# Mutating a minibinder against a DUF6948 protein

The binder covers a surface of tryptophans, tyrosines and a histidine, mostly on loops and accompanied by lysines and arginines, on a DUF6948 domain-containing protein from Paracoccaceae. All structures here are predicted, and every binding outcome is inferred from them rather than measured.

Target sequence: MIDTTEYKAAPGLTDDLIGRHVIIRSNYAGVHAGTLTAVGPGGKVRLSASRRLWYWWAAQGHTLTGVALHGLKADKSKIAGALDDIVILDACEIIPTTAQAQASIEEAPTYEP

Starting 92-residue minibinder: HEEAVELSPQNPASVEILDVLHDADPKDVEVEVVGPGPPLDNFDSMVIELVEQDGEEKVRVTLIARNGRVIQTVKPGTEASEKLLKILLENQ

In silico complex, binder last:
């Protein structure tokens, strides 16, 4: 007789990222930064206080991970105003930011196209 | 006629072009984002070209992805324009 005692799932890959400031890369929705509030199946992510990075230059280098480490060249970047809440349906990267990068992104002037 | 060079993201010239644009004065670069716009570190190809706009010959750098583009048109006579023109001519 097989024991059917309750199975406890291992912690999810993204569990420790919930509540952190992150950058999201999406092929369809572009690049967003905000507080990660939920992760769902198939690359679904929810952000609070989210800003879209329409056009970005990293403070150092040319990569999005450079933005997550060092922040933006804010005078050359075009960062949208904050939304209280957004769901992105197809995230392919969730990149936690440093405190420096979070401050840089949150303080960037608002771009209105 | 206009000259255009298409570069892969891995080509050292593409990296050089991004370096020039990284350092350029934002007032010297007109930017248009089409669709989601490819991120600077994840595009399929780059085109650097001379175009005629408003009676002036300008260097234009376009980052191309399947579903979007970032188009950067550089004011002539600027340091950025001169550096980009040199890269364009060296890669024809």
């Amino acid at each position: 007789m097989i024991d059917t005692t309750e199975y406890k799932a291992a912690p999810g890959l993204t569990d420790d990222l919930i509540g952190r400031h992150v950058i999201i890369r999406s092929n369809y929705a572009g690049v967003h930064a905000g507080t990660l509030t939920a992760v769902g199946p198939g690359g679904k992510v929810r952000l609070s206080a989210s800003r879209r990075l329409w056009y970005w230059w990293a403070a150092q280098g040319h990569t999005l991970t450079g933005v997550a480490l060092h922040g933006l060249k804010a005078d050359k970047s075009k960062i949208a105003g904050a939304l209280d809440d957004i769901v992105i349906l197809d995230a392919c990267e969730i990149i936690p930011t440093t405190a420096q990068a979070q401050a840089s992104i949150e303080e960037a002037p608002t771009y209105e196209p | 006629h206009e000259e255009a060079v298409e570069l892969s993201p891995q080509n050292p010239a593409s990296v050089e072009i991004l370096d020039v644009l990284h350092d350029a004065d934002p007032k010297d670069v007109e930017v248009e984002v089409v669709g989601p716009g490819p991120p600077l570190d994840n595009f399929d190809s780059m085109v650097i070209e001379l175009v005629e706009q408003d009676g002036e010959e300008k260097v234009r750098v376009t980052l191309i992805a399947r579903n979007g583009r970032v188009i950067q048109t550089v004011k002539p006579g600027t340091e950025a324009s001169e550096k980009l023109l040199k890269i364009l001519l060296e890669n024809q």

The binder's first helix and the following loop meet target W57, H62 and K76. Its strands cover target W54 and Y55, while the loop around binder D41 reaches target W56 and R25.

1. L21->V, in the first helix, leaves predicted binding about the same. Valine retains both the packing against target W57 and the backbone hydrogen bond to target K76, so the smaller side chain seems sufficient. The working design keeps leucine.

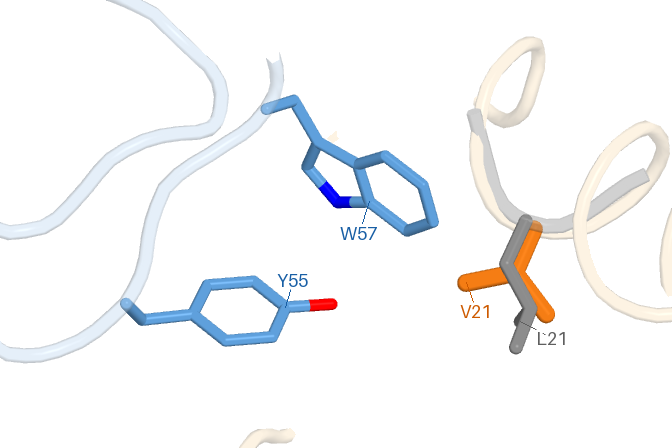
L21->V beside target Y55 and W57, with the old side chain gray, the new one orange and target residues blue. Here and below, any dashes link polar atoms that lie close in one sampled model; only those that persist from model to model count as bonds in the text.

2. P26->A, in the loop after that helix, increases predicted affinity and is carried forward. Alanine rests against target K76 as proline did, and the backbone of binder H22 gains a hydrogen bond to that lysine. Removing the ring may let this segment settle more comfortably.

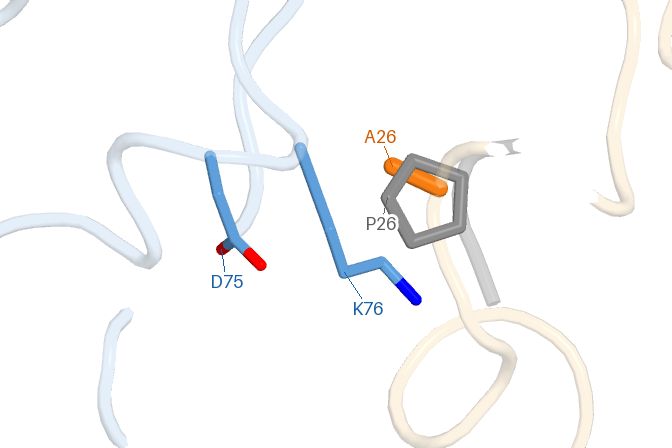
P26->A near target D75 and K76.

3. L40->Y is expected to help and joins the working design. The loop leucine lay against target Y55, W56 and W57; tyrosine trades target Y55 for H62 and hydrogen-bonds to target W57. Binder D41 slips off target W56, but the added reach and polarity apparently compensate.

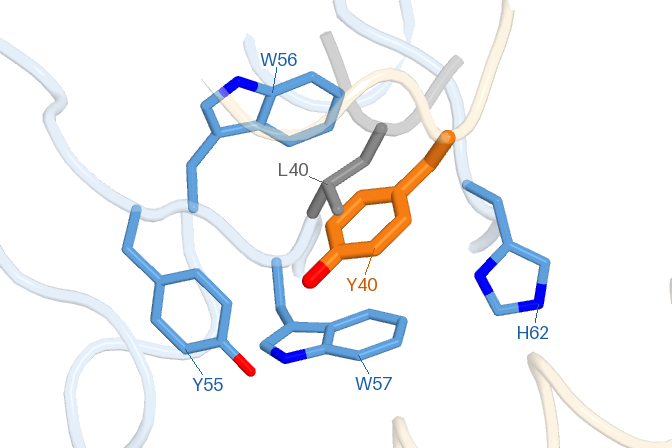
L40->Y among target Y55, W56, W57 and H62.

4. D19->T sharply reduces predicted binding and is discarded. This helical aspartate hydrogen-bonds to target H62, whereas threonine only grazes it. The lost bond is the likely cost.

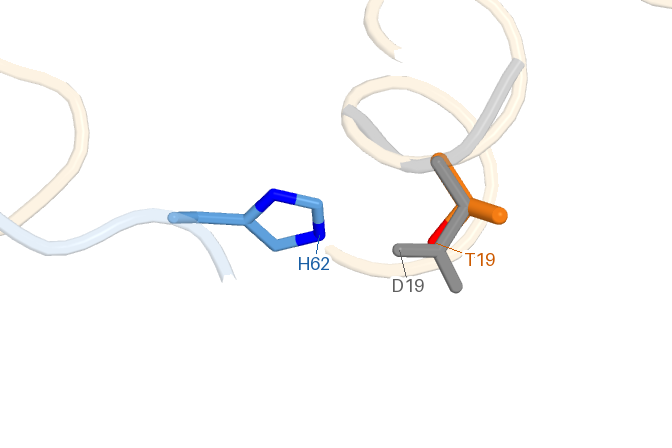
D19->T beside target H62.

5. With P36->V, predicted affinity decreases, so proline stays. Packing at this loop position shifts from target N27 to Y28, and binder Y40 loses its hydrogen bond to target W57. Proline may help hold the loop's shape.

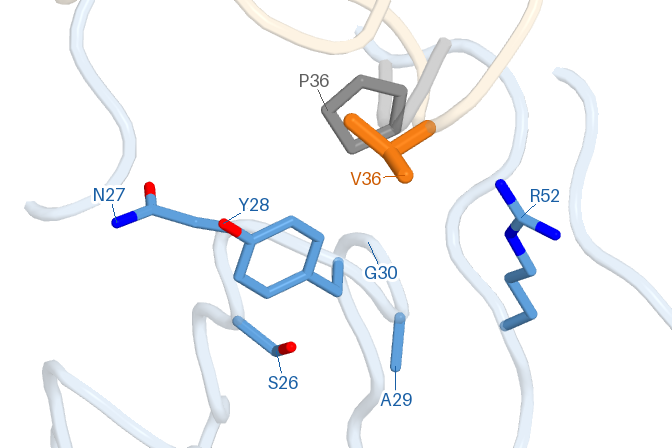
P36->V near target N27, Y28 and R52.

6. G37->R is expected to hurt badly and is dropped. Glycine only brushes target W54, and arginine finds no stable partner. Binder P38 comes off target Y55 and binder Y40 loses its bond to target W57, suggesting a distorted loop.

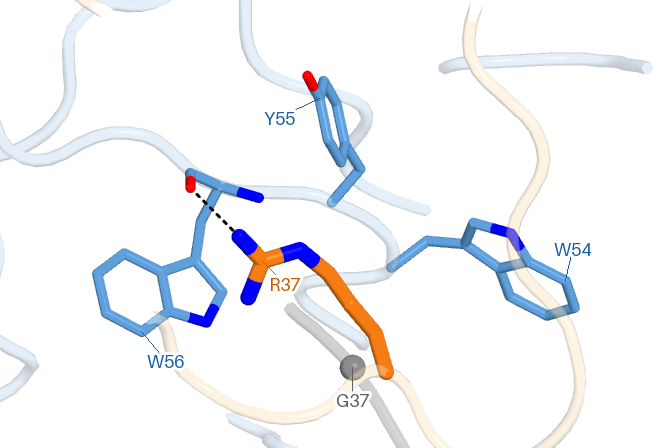
G37->R with target W54, Y55 and W56.

7. Together, L21->I, D23->E and A24->P greatly reduce predicted binding, and none is kept. At the helix end, binder E23 gains a backbone hydrogen bond to target K76, but positions 21 and 24 lose theirs, and isoleucine leaves target W57. The backbone probably shifts, though no single mutation can be blamed.

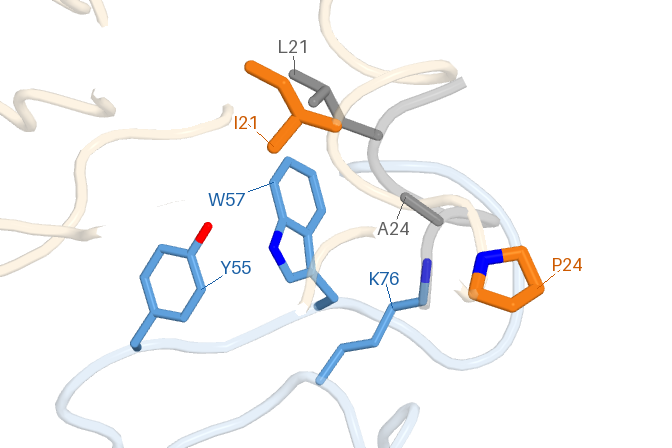
L21->I and A24->P near target Y55, W57 and K76.

8. Predicted affinity falls steeply for the mutant combining L21->T, V33->A and P36->A, which is set aside. The original residues sit against target W57, W54/Y55 and N27, respectively. Losing so much nonpolar surface may be responsible, but the mutant cannot be placed reliably enough to read its contacts.

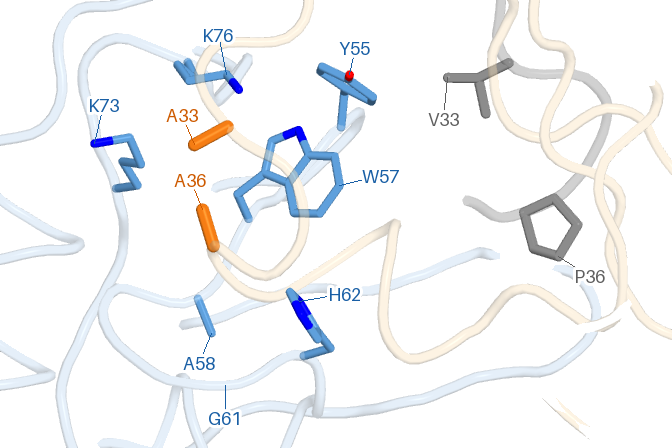
P36->A and V33->A, overlaid on the earlier design's pose, with target Y55, W57, H62 and K76.

9. G37->L causes a large decrease in predicted affinity, and glycine stays. Leucine exchanges a glancing contact with target W54 for one with target G30, and binder P38 again leaves target Y55. Since charged and nonpolar replacements both suffer, the loop probably needs glycine's small size or backbone freedom.

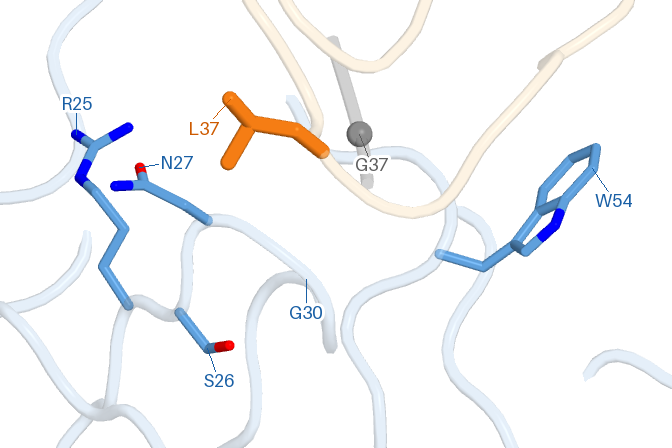
G37->L near target N27, G30 and W54.

10. L18->I, H22->E and P36->D are jointly expected to hurt greatly and are not retained. Isoleucine adds packing on target W57, while the acids form salt bridges with target K73 and R52, respectively. However, position 22 loses target H62 and its hydrogen bond to the backbone of target A58, and the loop repacks around target W56. These changes may outweigh the charge pairing.

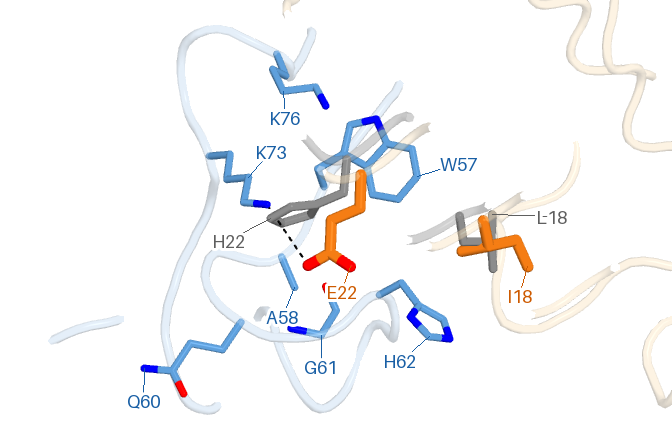
H22->E and L18->I with target W57, A58, H62 and K73.

11. D19->E strongly reduces predicted binding, so aspartate remains. Glutamate touches target H62 without hydrogen-bonding to it. The charge is the same, which suggests that the carboxylate's exact placement matters.

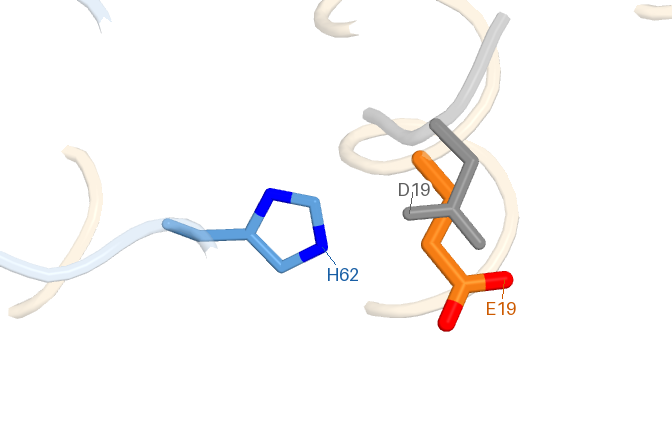
D19->E beside target H62.

12. With D19->F, A24->I and V31->A, predicted affinity drops sharply, and the mutant is discarded. Position 24 keeps its backbone bond to target K76, and position 31 still touches target Y55. Phenylalanine meets target H62 without aspartate's hydrogen bond, while binder H22 loses that histidine and binder N67 its bond to target N27. The earlier D19 mutants make phenylalanine a suspect, though it is not isolated here.

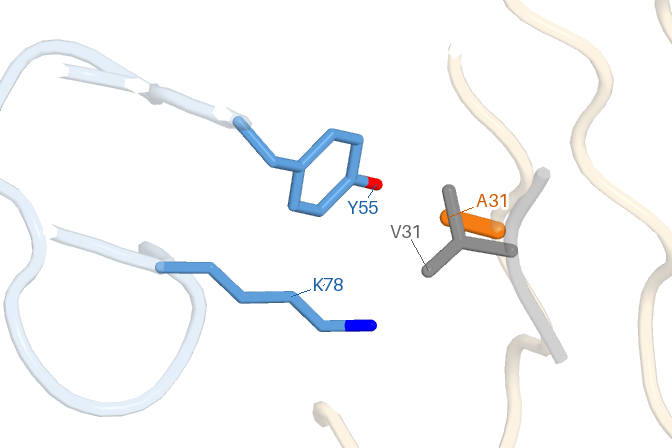
V31->A near target Y55 and K78.

13. H22->L is expected to hurt severely and is not kept. Leucine preserves the helix's packing on target W57 and K73, but loses target H62 and cannot hydrogen-bond to the backbone of target A58. Nonpolar bulk seems a poor substitute for the polar ring.

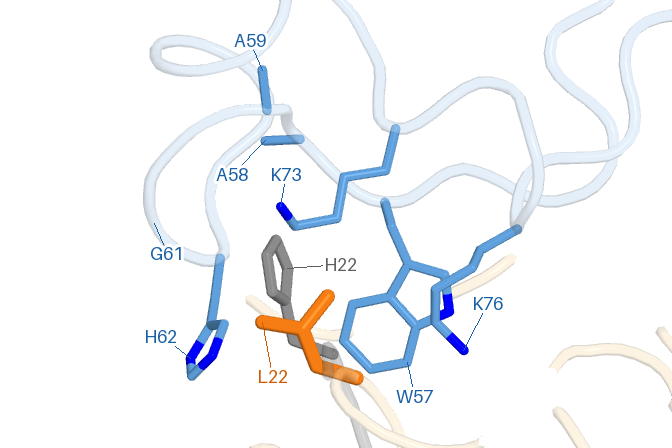
H22->L among target W57, A58, H62 and K73.

14. H22->I greatly decreases predicted affinity, so histidine stays. No dependable pose emerges, leaving the fate of histidine's contacts unknown. Isoleucine's side chain cannot bond to target A58 either, and its branching may strain the helix.

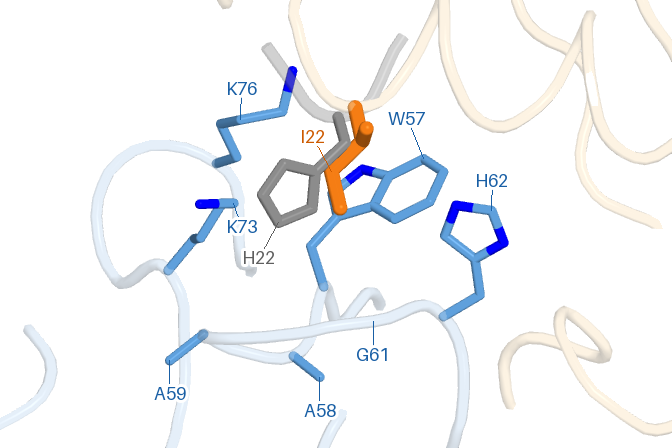
H22->I with target W57, A58, H62 and K73.

15. Predicted binding is reduced by A24->R, which is dropped. Arginine keeps alanine's backbone bond to target K76 and adds a hydrogen bond to target Y55, but puts positive charge beside the lysine. Binder L21 also loses its bond to target K76. Repulsion and that loss plausibly outweigh the gain.

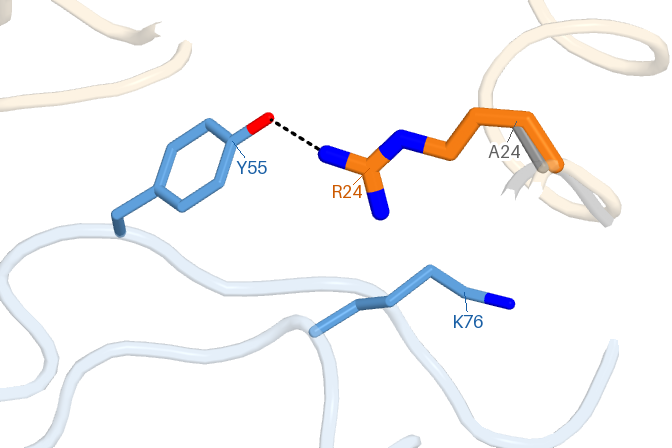
A24->R beside target Y55 and K76.

16. P39->G, Y40->Q and R66->F together improve predicted binding, and all enter the working design. Glutamine keeps tyrosine's packing on target W56, W57 and H62, but hydrogen-bonds to the backbone of target W56 instead of to W57. Glycine skims target W56 and phenylalanine lies against target N27 and Y28, where neither predecessor had a lasting contact. Binder N42 also gains a hydrogen bond to target R25. This mutant alone cannot apportion the credit.

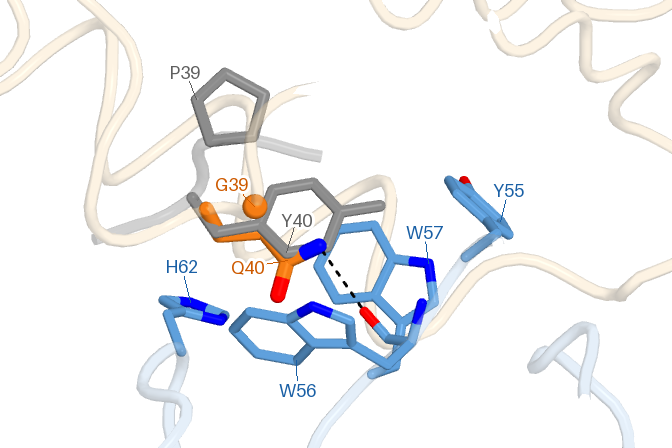
Y40->Q and P39->G near target Y55, W56, W57 and H62.

17. Combining Q40->M, D41->G and N42->S decreases predicted affinity, leaving the working design as it is. Serine preserves the hydrogen bond to target R25, but methionine, now against target Y55 and W57, loses the bond to target W56. Glycine gives up the salt bridge to target R25 and the bond to the backbone of target L64. These polar losses probably contribute, in unknown proportions.

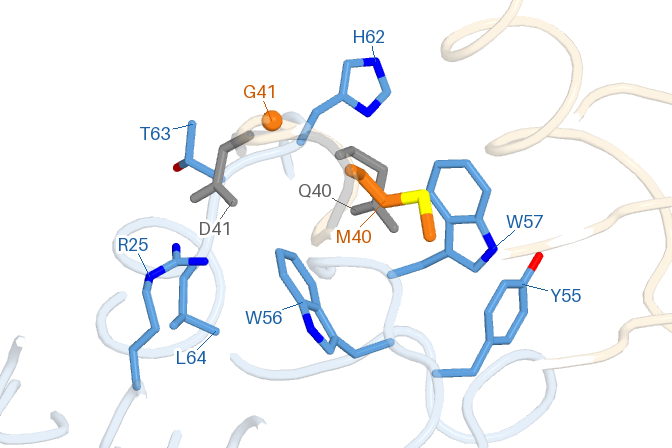
Q40->M and D41->G with target R25, W56, W57 and L64.

18. The reversion F66->R leaves predicted binding essentially unchanged, and phenylalanine is retained. Arginine loses the packing on target N27 and Y28 at no evident cost. The gain in mutant 16 therefore probably comes from P39->G, Y40->Q or both.

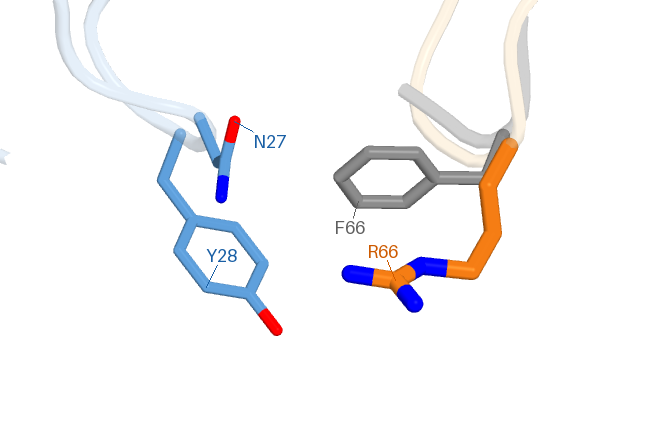
F66->R near target N27 and Y28.

The best design overall is mutant 16, with predicted binding greatly improved over the start. It carries P26->A, P39->G, L40->Q and R66->F.

Final sequence: HEEAVELSPQNPASVEILDVLHDADAKDVEVEVVGPGPGQDNFDSMVIELVEQDGEEKVRVTLIAFNGRVIQTVKPGTEASEKLLKILLENQ

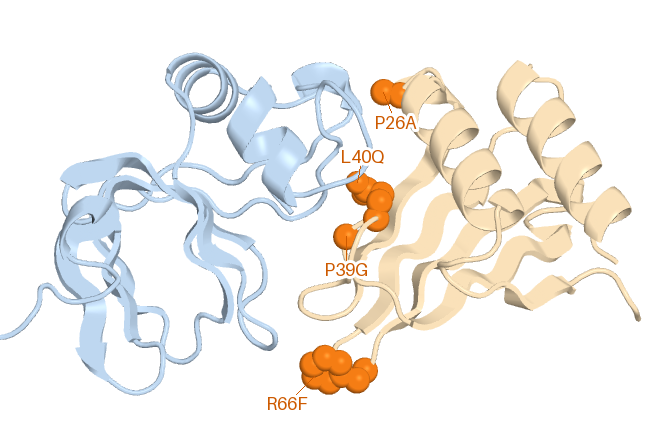
The final complex, with the target pale blue, the binder pale orange and side chains that differ from the start as orange spheres.

Against this target, the predictions favor well-placed polar groups amid aromatic packing. On the binder's helix, that means aspartate at 19 for target H62, histidine at 22 for target W57, H62 and A58, and leucine or valine at 21. Beyond it, they favor alanine at 24 and 26, with a backbone able to bond to target K76. Binder V31, V33 and V70 supply nonpolar cover for target W54 and Y55, though none is tested alone.

In the loop facing target W56 and R25, the favored binder residues are P36, G37 and the G39/Q40 pair, probably supported by the acid at 41. Position 66 accepts phenylalanine or arginine. The predictions argue against replacing binder D19 or H22, adding bulk at 37, stripping the loop's polar contacts, or placing positive charge beside target K76.